The target is a bacterial DUF1844 domain-containing protein, possibly a single domain of it: MSSGDEKRGETFVMRGEARSASEESISFSTFIVGLGTAVLIHLGGAPNPETGQTEKDLPLARQNLDLLSMLRAKTRGNLTAEEEKLFDGLLADLRLRYVEATKR

The starting binder was this antibody Fv: VH: QVQLVQSGAEVKKPGASVKVSCKASGYNFKLYAINWVRQATGQGLEWMGWMLPVNGYRGYAQKFQGRVTMTRNTSISTAYMELSSLRSEDTAVYYCARPAEPFFSLLDQALDVWGQGTTVTVSS VL: QSVLTQPPSVSAAPGQKVTISCSGSSSNIGKAYVYWYQQLPGTAPKLLIYSNNKRPSGIPDRFSGSKSGTSATLGITGLQTGDEADYYCGTTDISSFSAVVFGGGTKLTVL

In silico complex, binder last:
Amino acid sequence: MSSGDEKRGETFVMRGEARSASEESISFSTFIVGLGTAVLIHLGGAPNPETGQTEKDLPLARQNLDLLSMLRAKTRGNLTAEEEKLFDGLLADLRLRYVEATKR
Amino acid sequence: QVQLVQSGAEVKKPGASVKVSCKASGYNFKLYAINWVRQATGQGLEWMGWMLPVNGYRGYAQKFQGRVTMTRNTSISTAYMELSSLRSEDTAVYYCARPAEPFFSLLDQALDVWGQGTTVTVSS
Amino acid sequence: QSVLTQPPSVSAAPGQKVTISCSGSSSNIGKAYVYWYQQLPGTAPKLLIYSNNKRPSGIPDRFSGSKSGTSATLGITGLQTGDEADYYCGTTDISSFSAVVFGGGTKLTVL
């Protein structure tokens, strides 16, 4: 039933209906937090929501971390100060967690 | 202003469950983790776990793994902590708290906004 | 058993200075920021210091923080009787992934 393969790539998708009234509309911030959470799960830092089990998949974590790094570069000059602070903090945290997770 | 308001005191028997609510206002609830911290009378602070409202992901302190569930309802900006199989040593004040920065950060999880606390008493 | 070690109590007279130590490890204080909380009797903790040495708005500059290696220190000058409280250090434990850790608390008495 569950294949156990981690090839599906964790992409955070709001079901196309963001709640944006008094909050920010579909926000870049909620998008990158979603991607960051996927990296966290693949580093073994939170349970997989489907299985309730904590699992490591360092190659997939690295792949999603590299995706975030590419997005940071591609968004240079187009972020609000708040978005920039969030993105930079998230990347610093996830990079540190990745290094810690690769230790034997 | 940023505020966290918790549900009222609870008295429970051993073996029961308790669910404490924490209603947030004055900020973007989805982007900031909600942490739960408890404190028994005359004791120190004990971290129970975090939950990120945007997607419901959470991490629990090992001591509470299997007994605690942290959830939320984003439409009413409310977080919940449920502790099951209660024992007398679970008697404590339970706090929800929000860090200063959105998302959770390994570098600084400074909890700058605290709820008023919810007293849970477990007695036979 | 707190992961971070604080003295159980400290005391000093009004107007004097006190320091409160917080000792941890390379996986927590050594790699993460330290924060401090003040808890007055019957109240929720209040953030006093974050990012090792920064004060939130409204916290007077007689409260200071520092960090060296795997240890941190809270300094309080010009002690007032209203400073009697419990003080907790806190940080994140990188090796425990997601864990917030607290010190055991230090009771400050102003005599």

The site was mostly helical. One target stretch ran from Ser29 through Val33 and Thr37 to Ile41, then into a loop carrying Pro49. Another mixed leucines (86, 90, 94 and 96) with charged Asp93, Arg97 and Glu100. All structures and binding effects here were predicted, and none were measured. Numbering is sequential along each chain, and each variant was made from and compared with the best design so far, called the reference.

Heavy-chain Y57G, in CDR-H2, decreased predicted affinity. The tyrosine had rested against target Thr37, Ile41 and Pro49. The variant could not be placed reliably, but glycine presumably left that surface uncovered.

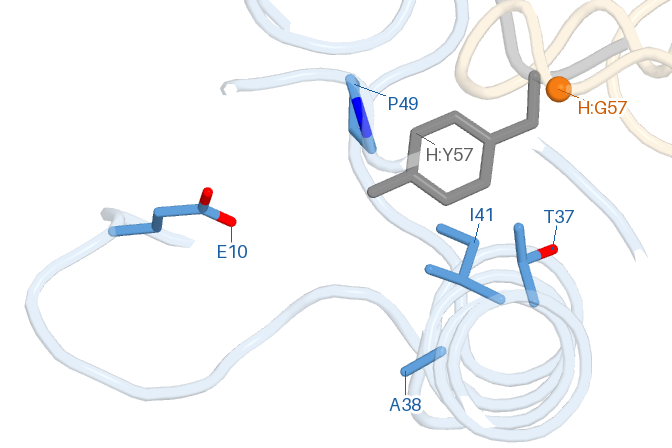
Heavy-chain Y57G, with the old side chain gray, the new residue orange, and target residues including Thr37, Ile41 and Pro49 blue. These views use one predicted model apiece and draw its polar contacts as dashes; the description keeps to bonds found in a majority of the models.

Swapping in heavy-chain L31G gave a weaker predicted binder. This CDR-H1 leucine had contacted target Ser29 and Thr30. No dependable structure emerged, so lost packing and a looser loop are only likely explanations.

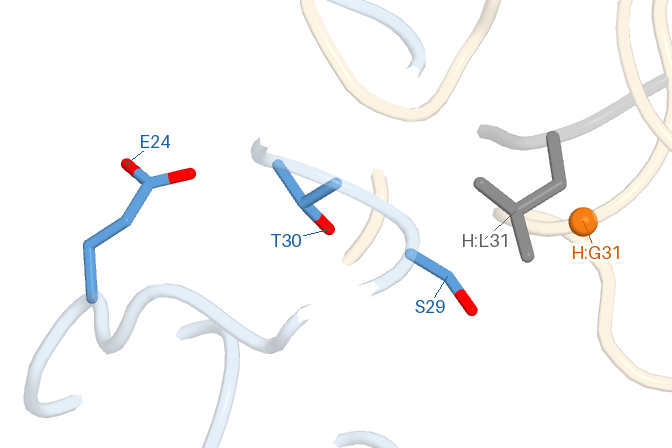
Heavy-chain L31G with target Glu24, Ser29 and Thr30.

Where heavy-chain K30I was made, one position earlier, computed affinity slipped. The lysine had only grazed target Glu23, and the variant's placement was uncertain. A charge attraction may have been lost, but the contacts explain little.

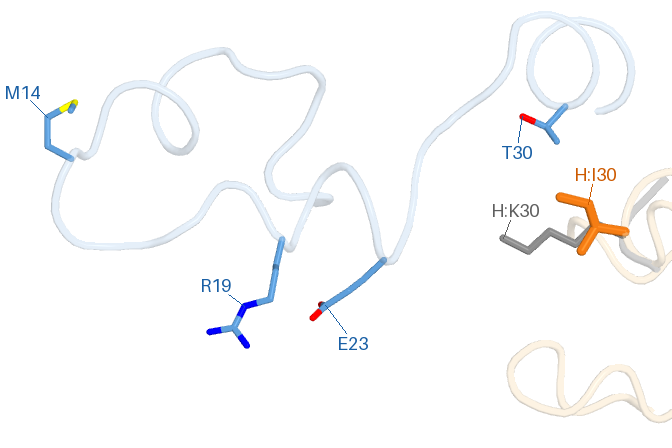
Heavy-chain K30I with target Arg19, Glu23 and Thr30.

The predicted outcome for heavy-chain E101L, in CDR-H3, was a loss. Glutamate had formed a salt bridge with target Lys85, which leucine cannot do. That is a plausible cause, though there was no trustworthy model of the variant to check.

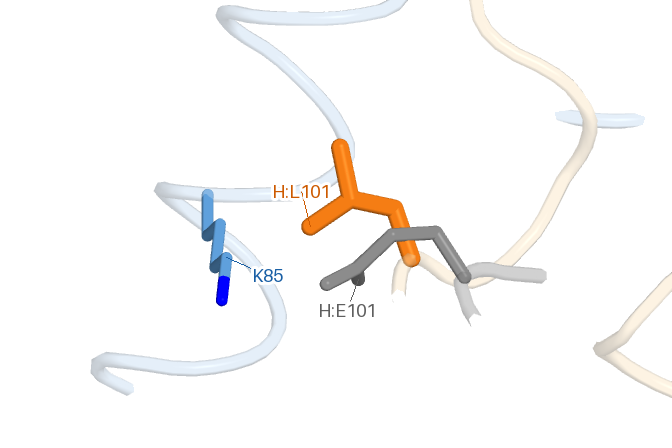
Heavy-chain E101L with target Lys85.

Against the reference, light-chain S98T roughly tied on predicted binding and was not kept. Serine and threonine at this CDR-L3 position both merely brushed target Arg97, so the extra methyl group apparently had little to do.

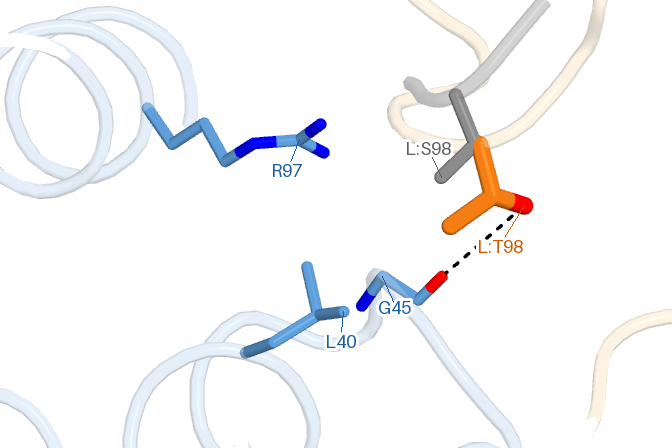
Light-chain S98T with target Leu40, Gly45 and Arg97.

Heavy-chain S105R, in CDR-H3, was predicted to strengthen binding greatly, and this variant became the reference. Serine had hydrogen-bonded to target Asp93, whereas arginine lay against both Gly89 and Asp93. Heavy-chain Phe103 also gained contact with target Thr37, and heavy-chain Phe104 gained a backbone hydrogen bond to target Arg97. Longer reach and a positive charge near the aspartate probably helped, although no salt bridge was modelled.

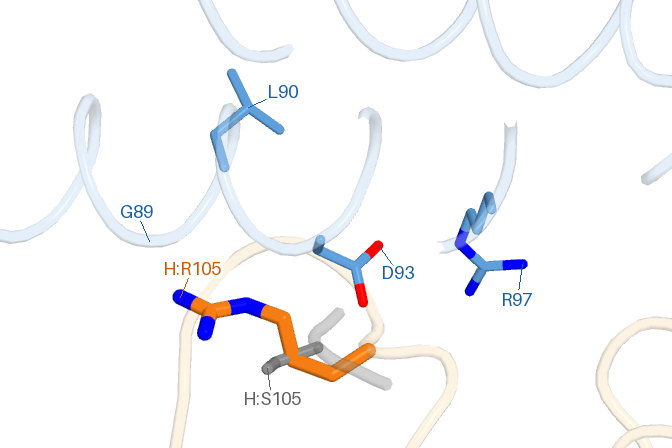
Heavy-chain S105R with target Gly89, Leu90, Asp93 and Arg97.

Within the same loop, heavy-chain L106H decreased modelled affinity. Leucine had made a backbone hydrogen bond to target Asp93 while leaning on Leu96 and Arg97. Histidine kept the bond and the Leu96 contact but traded Arg97 for Asp93, and heavy-chain Arg105 lost its own packing there. The polar ring seems to have disturbed its neighbour.

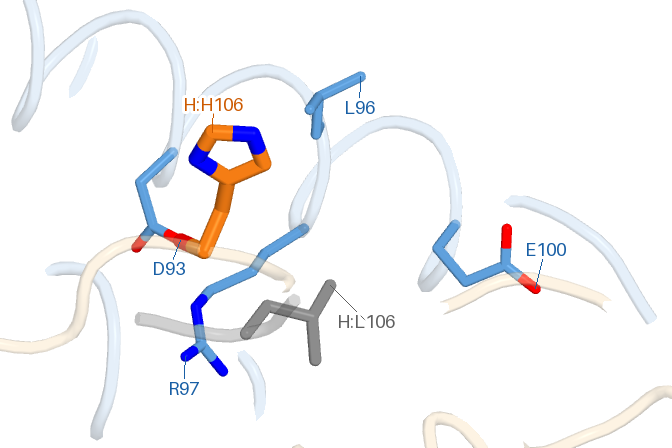
Heavy-chain L106H with target Asp93, Leu96 and Arg97.

With heavy-chain L106R swapped in, the binder was predicted to end up much weaker. Arginine lost leucine's hydrogen bond to target Asp93 and its Leu96 contact, and put a positive charge beside target Arg97. Heavy-chain Phe103 came away from target Thr37 and Leu94, and the backbone bond from heavy-chain Phe104 disappeared. Charge repulsion probably unsettled the loop.

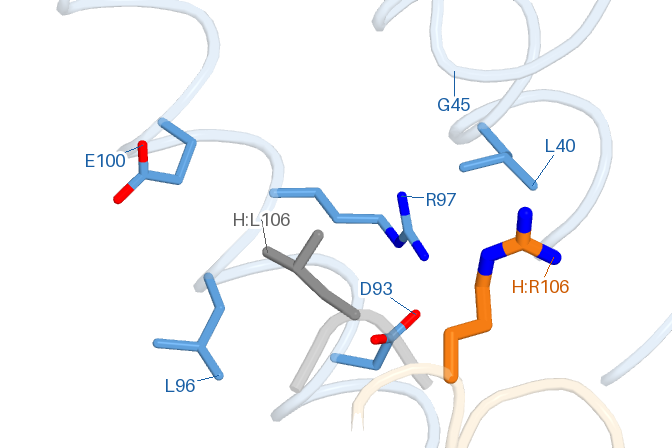
Heavy-chain L106R with target Asp93, Leu96, Arg97 and Glu100.

Where heavy-chain F103T was made, predicted affinity fell sharply. The CDR-H3 ring had spanned both helical stretches, touching target Gly36, Thr37, Leu90 and Leu94, while threonine scarcely reached Val33 and Leu86. Heavy-chain Phe104 moved onto target Gly36 and Leu90 but lost its bond to Arg97, and heavy-chain Leu31 and Leu106 also lost packing. Threonine was apparently too small to fill the space.

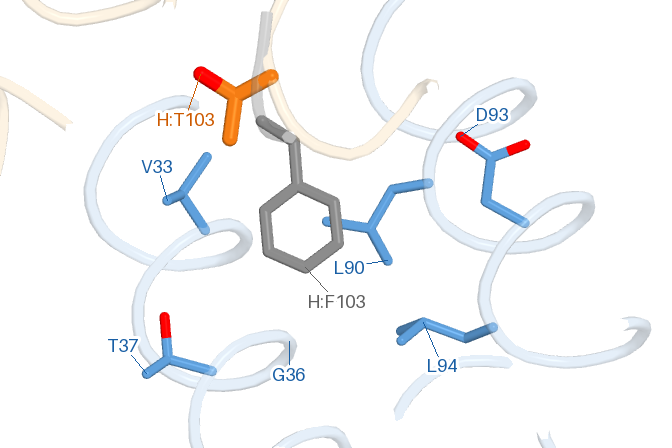
Heavy-chain F103T with target Gly36, Thr37, Leu90 and Leu94.

The computed outcome for heavy-chain L31I was a gain, and it joined S105R in the reference. Both isomers contacted target Ser29, Thr30 and Val33, so the contacts do not explain the difference. Isoleucine's branching near the backbone may simply have fitted the helix better.

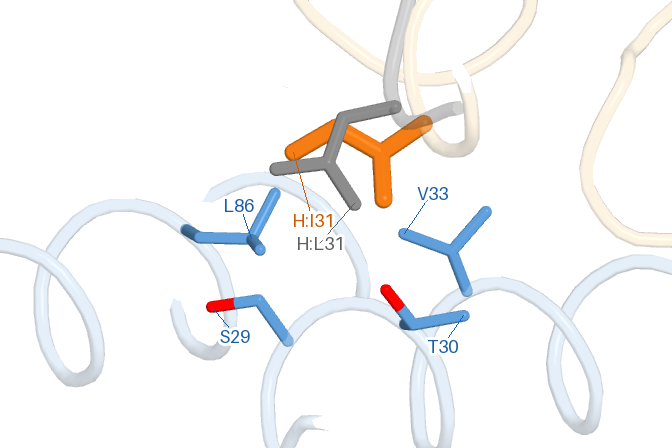
Heavy-chain L31I with target Ser29, Thr30 and Val33.

Against that reference, light-chain I94Q lost on predicted binding. By then this CDR-L3 isoleucine only skimmed target Glu100, and glutamine made a similarly faint contact with Arg104. Such marginal contacts offer no clear cause.

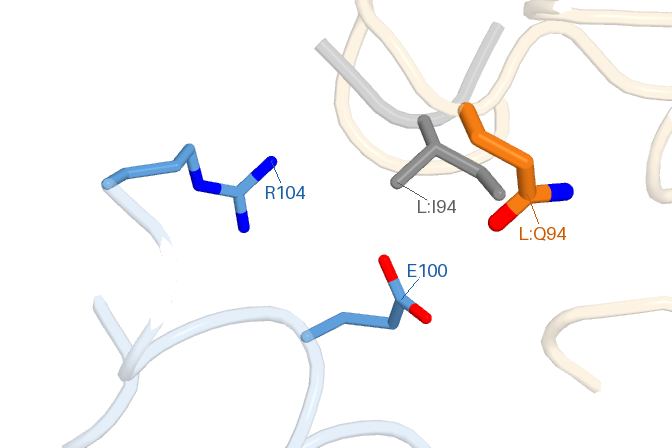
Light-chain I94Q with target Glu100 and Arg104.

Heavy-chain V54P, in CDR-H2, was predicted to weaken binding. Valine had sat against target Thr30, whereas proline hardly reached Val33. Heavy-chain Leu52 lost its contact with target Val33, and heavy-chain Phe103 its contact with Thr37. Proline's constrained backbone may have distorted the loop.

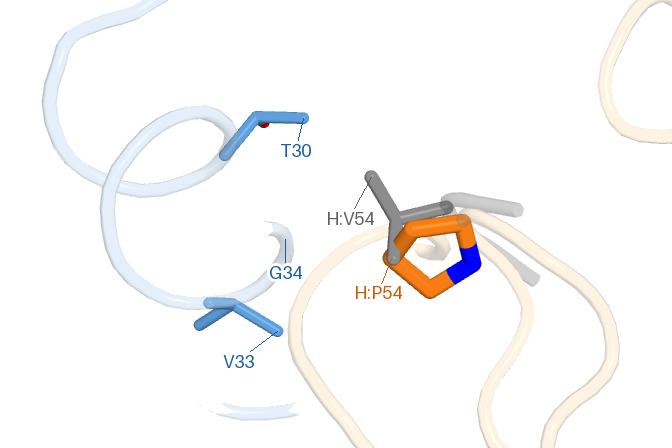
Heavy-chain V54P with target Thr30, Val33 and Gly34.

Heavy-chain R105S, a return to the starting residue, greatly decreased predicted affinity. Arginine's packing against target Asp93 gave way to glancing contacts with Asp93 and Arg97. Heavy-chain Phe104 picked up target Leu40 without making up the loss, which again suggested that position 105 benefited from length, positive charge or both.

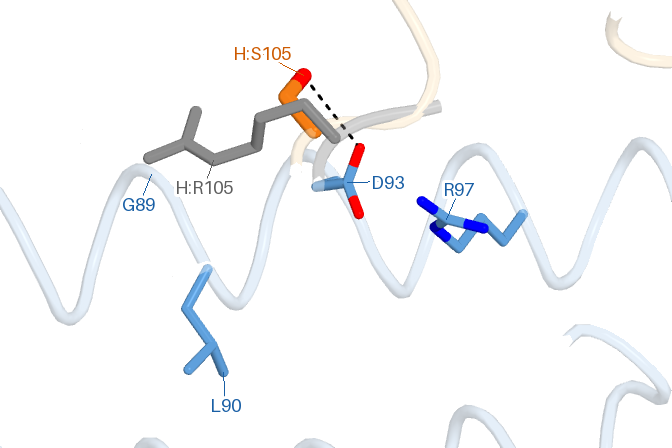
Heavy-chain R105S with target Gly89, Asp93 and Arg97.

Swapping in heavy-chain L106G left a far weaker binder in the predictions. Leucine's packing against target Leu96 and Arg97 and its backbone bond to Asp93 dwindled to faint contacts. The binder shifted, and heavy-chain Phe104 gained target Leu40 but lost its bond to Arg97. The leucine side chain probably held the backbone where those hydrogen bonds could form.

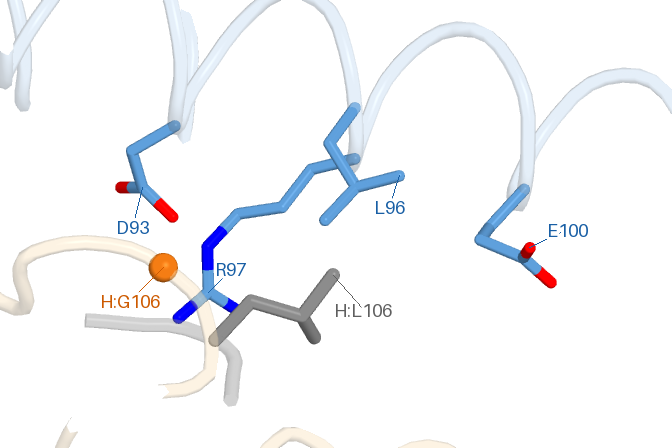
Heavy-chain L106G with target Asp93, Leu96 and Arg97.

Where heavy-chain F103R was made, modelled affinity dropped. Arginine left the ring's largely nonpolar patch, which included target Leu40, Leu90 and Leu94, to contact Gly89 and form a salt bridge with Asp93. The binder moved, heavy-chain Phe104 covered target Val33, Gly36 and Thr37, and heavy-chain Arg105 lost its packing against Asp93. The new salt bridge apparently did not repay what it displaced.

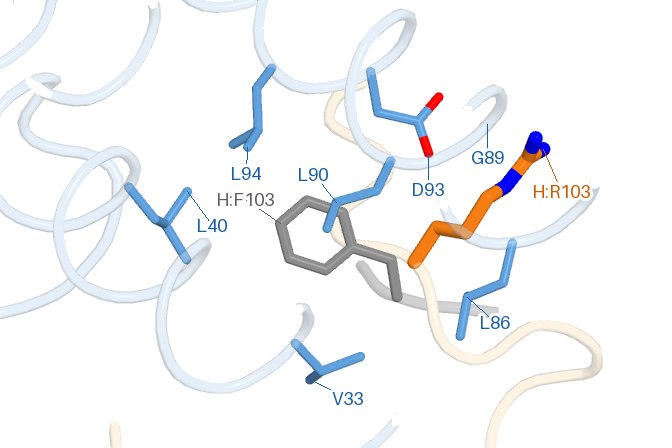
Heavy-chain F103R with target Leu40, Gly89, Leu90, Asp93 and Leu94.

The predicted outcome for heavy-chain I31S was a large loss. Isoleucine had covered target Ser29, Thr30 and Val33, and the serine variant had no reliable bound arrangement. Together with the glycine result, this suggested a need for nonpolar bulk here.

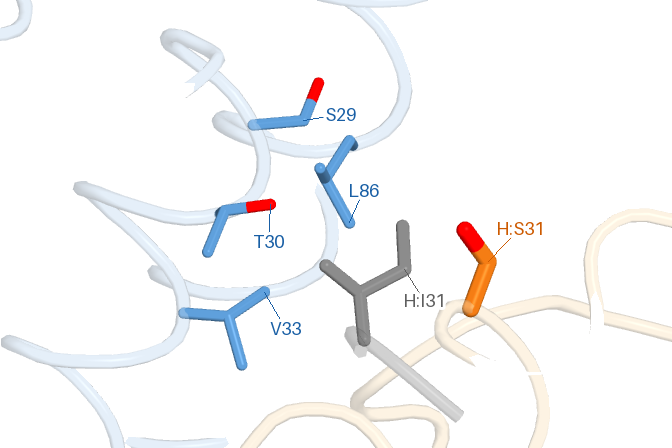
Heavy-chain I31S with target Ser29, Thr30 and Val33.

Against the reference, heavy-chain N55K won on predicted binding and was kept. This CDR-H2 asparagine had hydrogen-bonded to target Thr37, while lysine lay along Gly34 and Thr37. Heavy-chain Val54 gained contact with target Gly34, though heavy-chain Leu52 lost Val33. Lysine's long hydrocarbon stem may have suited the helix surface left open by glycine.

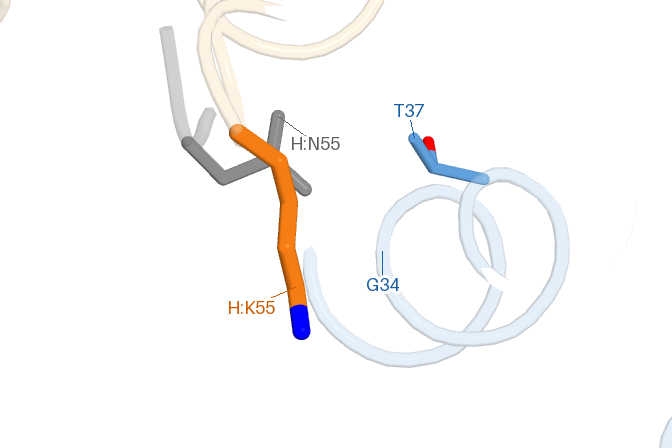
Heavy-chain N55K with target Gly34 and Thr37.

The best design overall carried heavy-chain L31I, N55K and S105R, and was predicted to bind far better than the start: VH: QVQLVQSGAEVKKPGASVKVSCKASGYNFKIYAINWVRQATGQGLEWMGWMLPVKGYRGYAQKFQGRVTMTRNTSISTAYMELSSLRSEDTAVYYCARPAEPFFRLLDQALDVWGQGTTVTVSS VL: QSVLTQPPSVSAAPGQKVTISCSGSSSNIGKAYVYWYQQLPGTAPKLLIYSNNKRPSGIPDRFSGSKSGTSATLGITGLQTGDEADYYCGTTDISSFSAVVFGGGTKLTVL

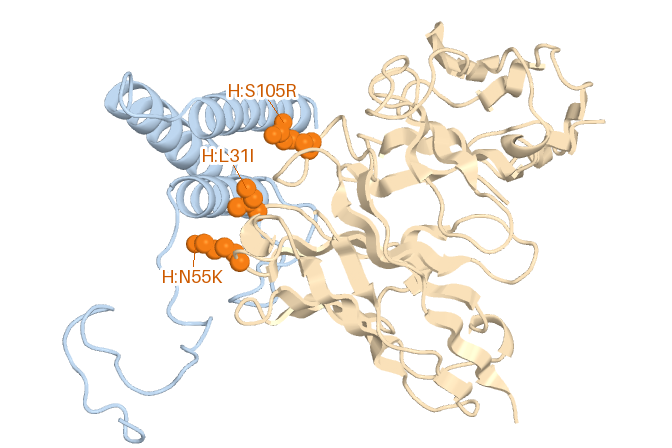
The final complex, with the target pale blue, the binder pale orange and the side chains that differ from the start as orange spheres.

For this target, the predictions favored an interface built around CDR-H3. That meant a large aromatic residue at heavy-chain 103 against target Leu40, Leu90 and Leu94, arginine at heavy-chain 105 against target Asp93, and leucine at heavy-chain 106 across target Leu96 and Arg97. Along the target's Ser29 to Ile41 stretch, they favored heavy-chain isoleucine at 31, valine at 54, lysine at 55 and tyrosine at 57. Heavy-chain Lys30 and Glu101 and light-chain Ile94 also beat the one alternative tried at each, for less certain reasons.

The predictions argued against shrinking the nonpolar anchors, putting proline at heavy-chain 54, placing positive charge at heavy-chain 106 beside target Arg97, or adding side chains that compete with heavy-chain Arg105 for target Asp93.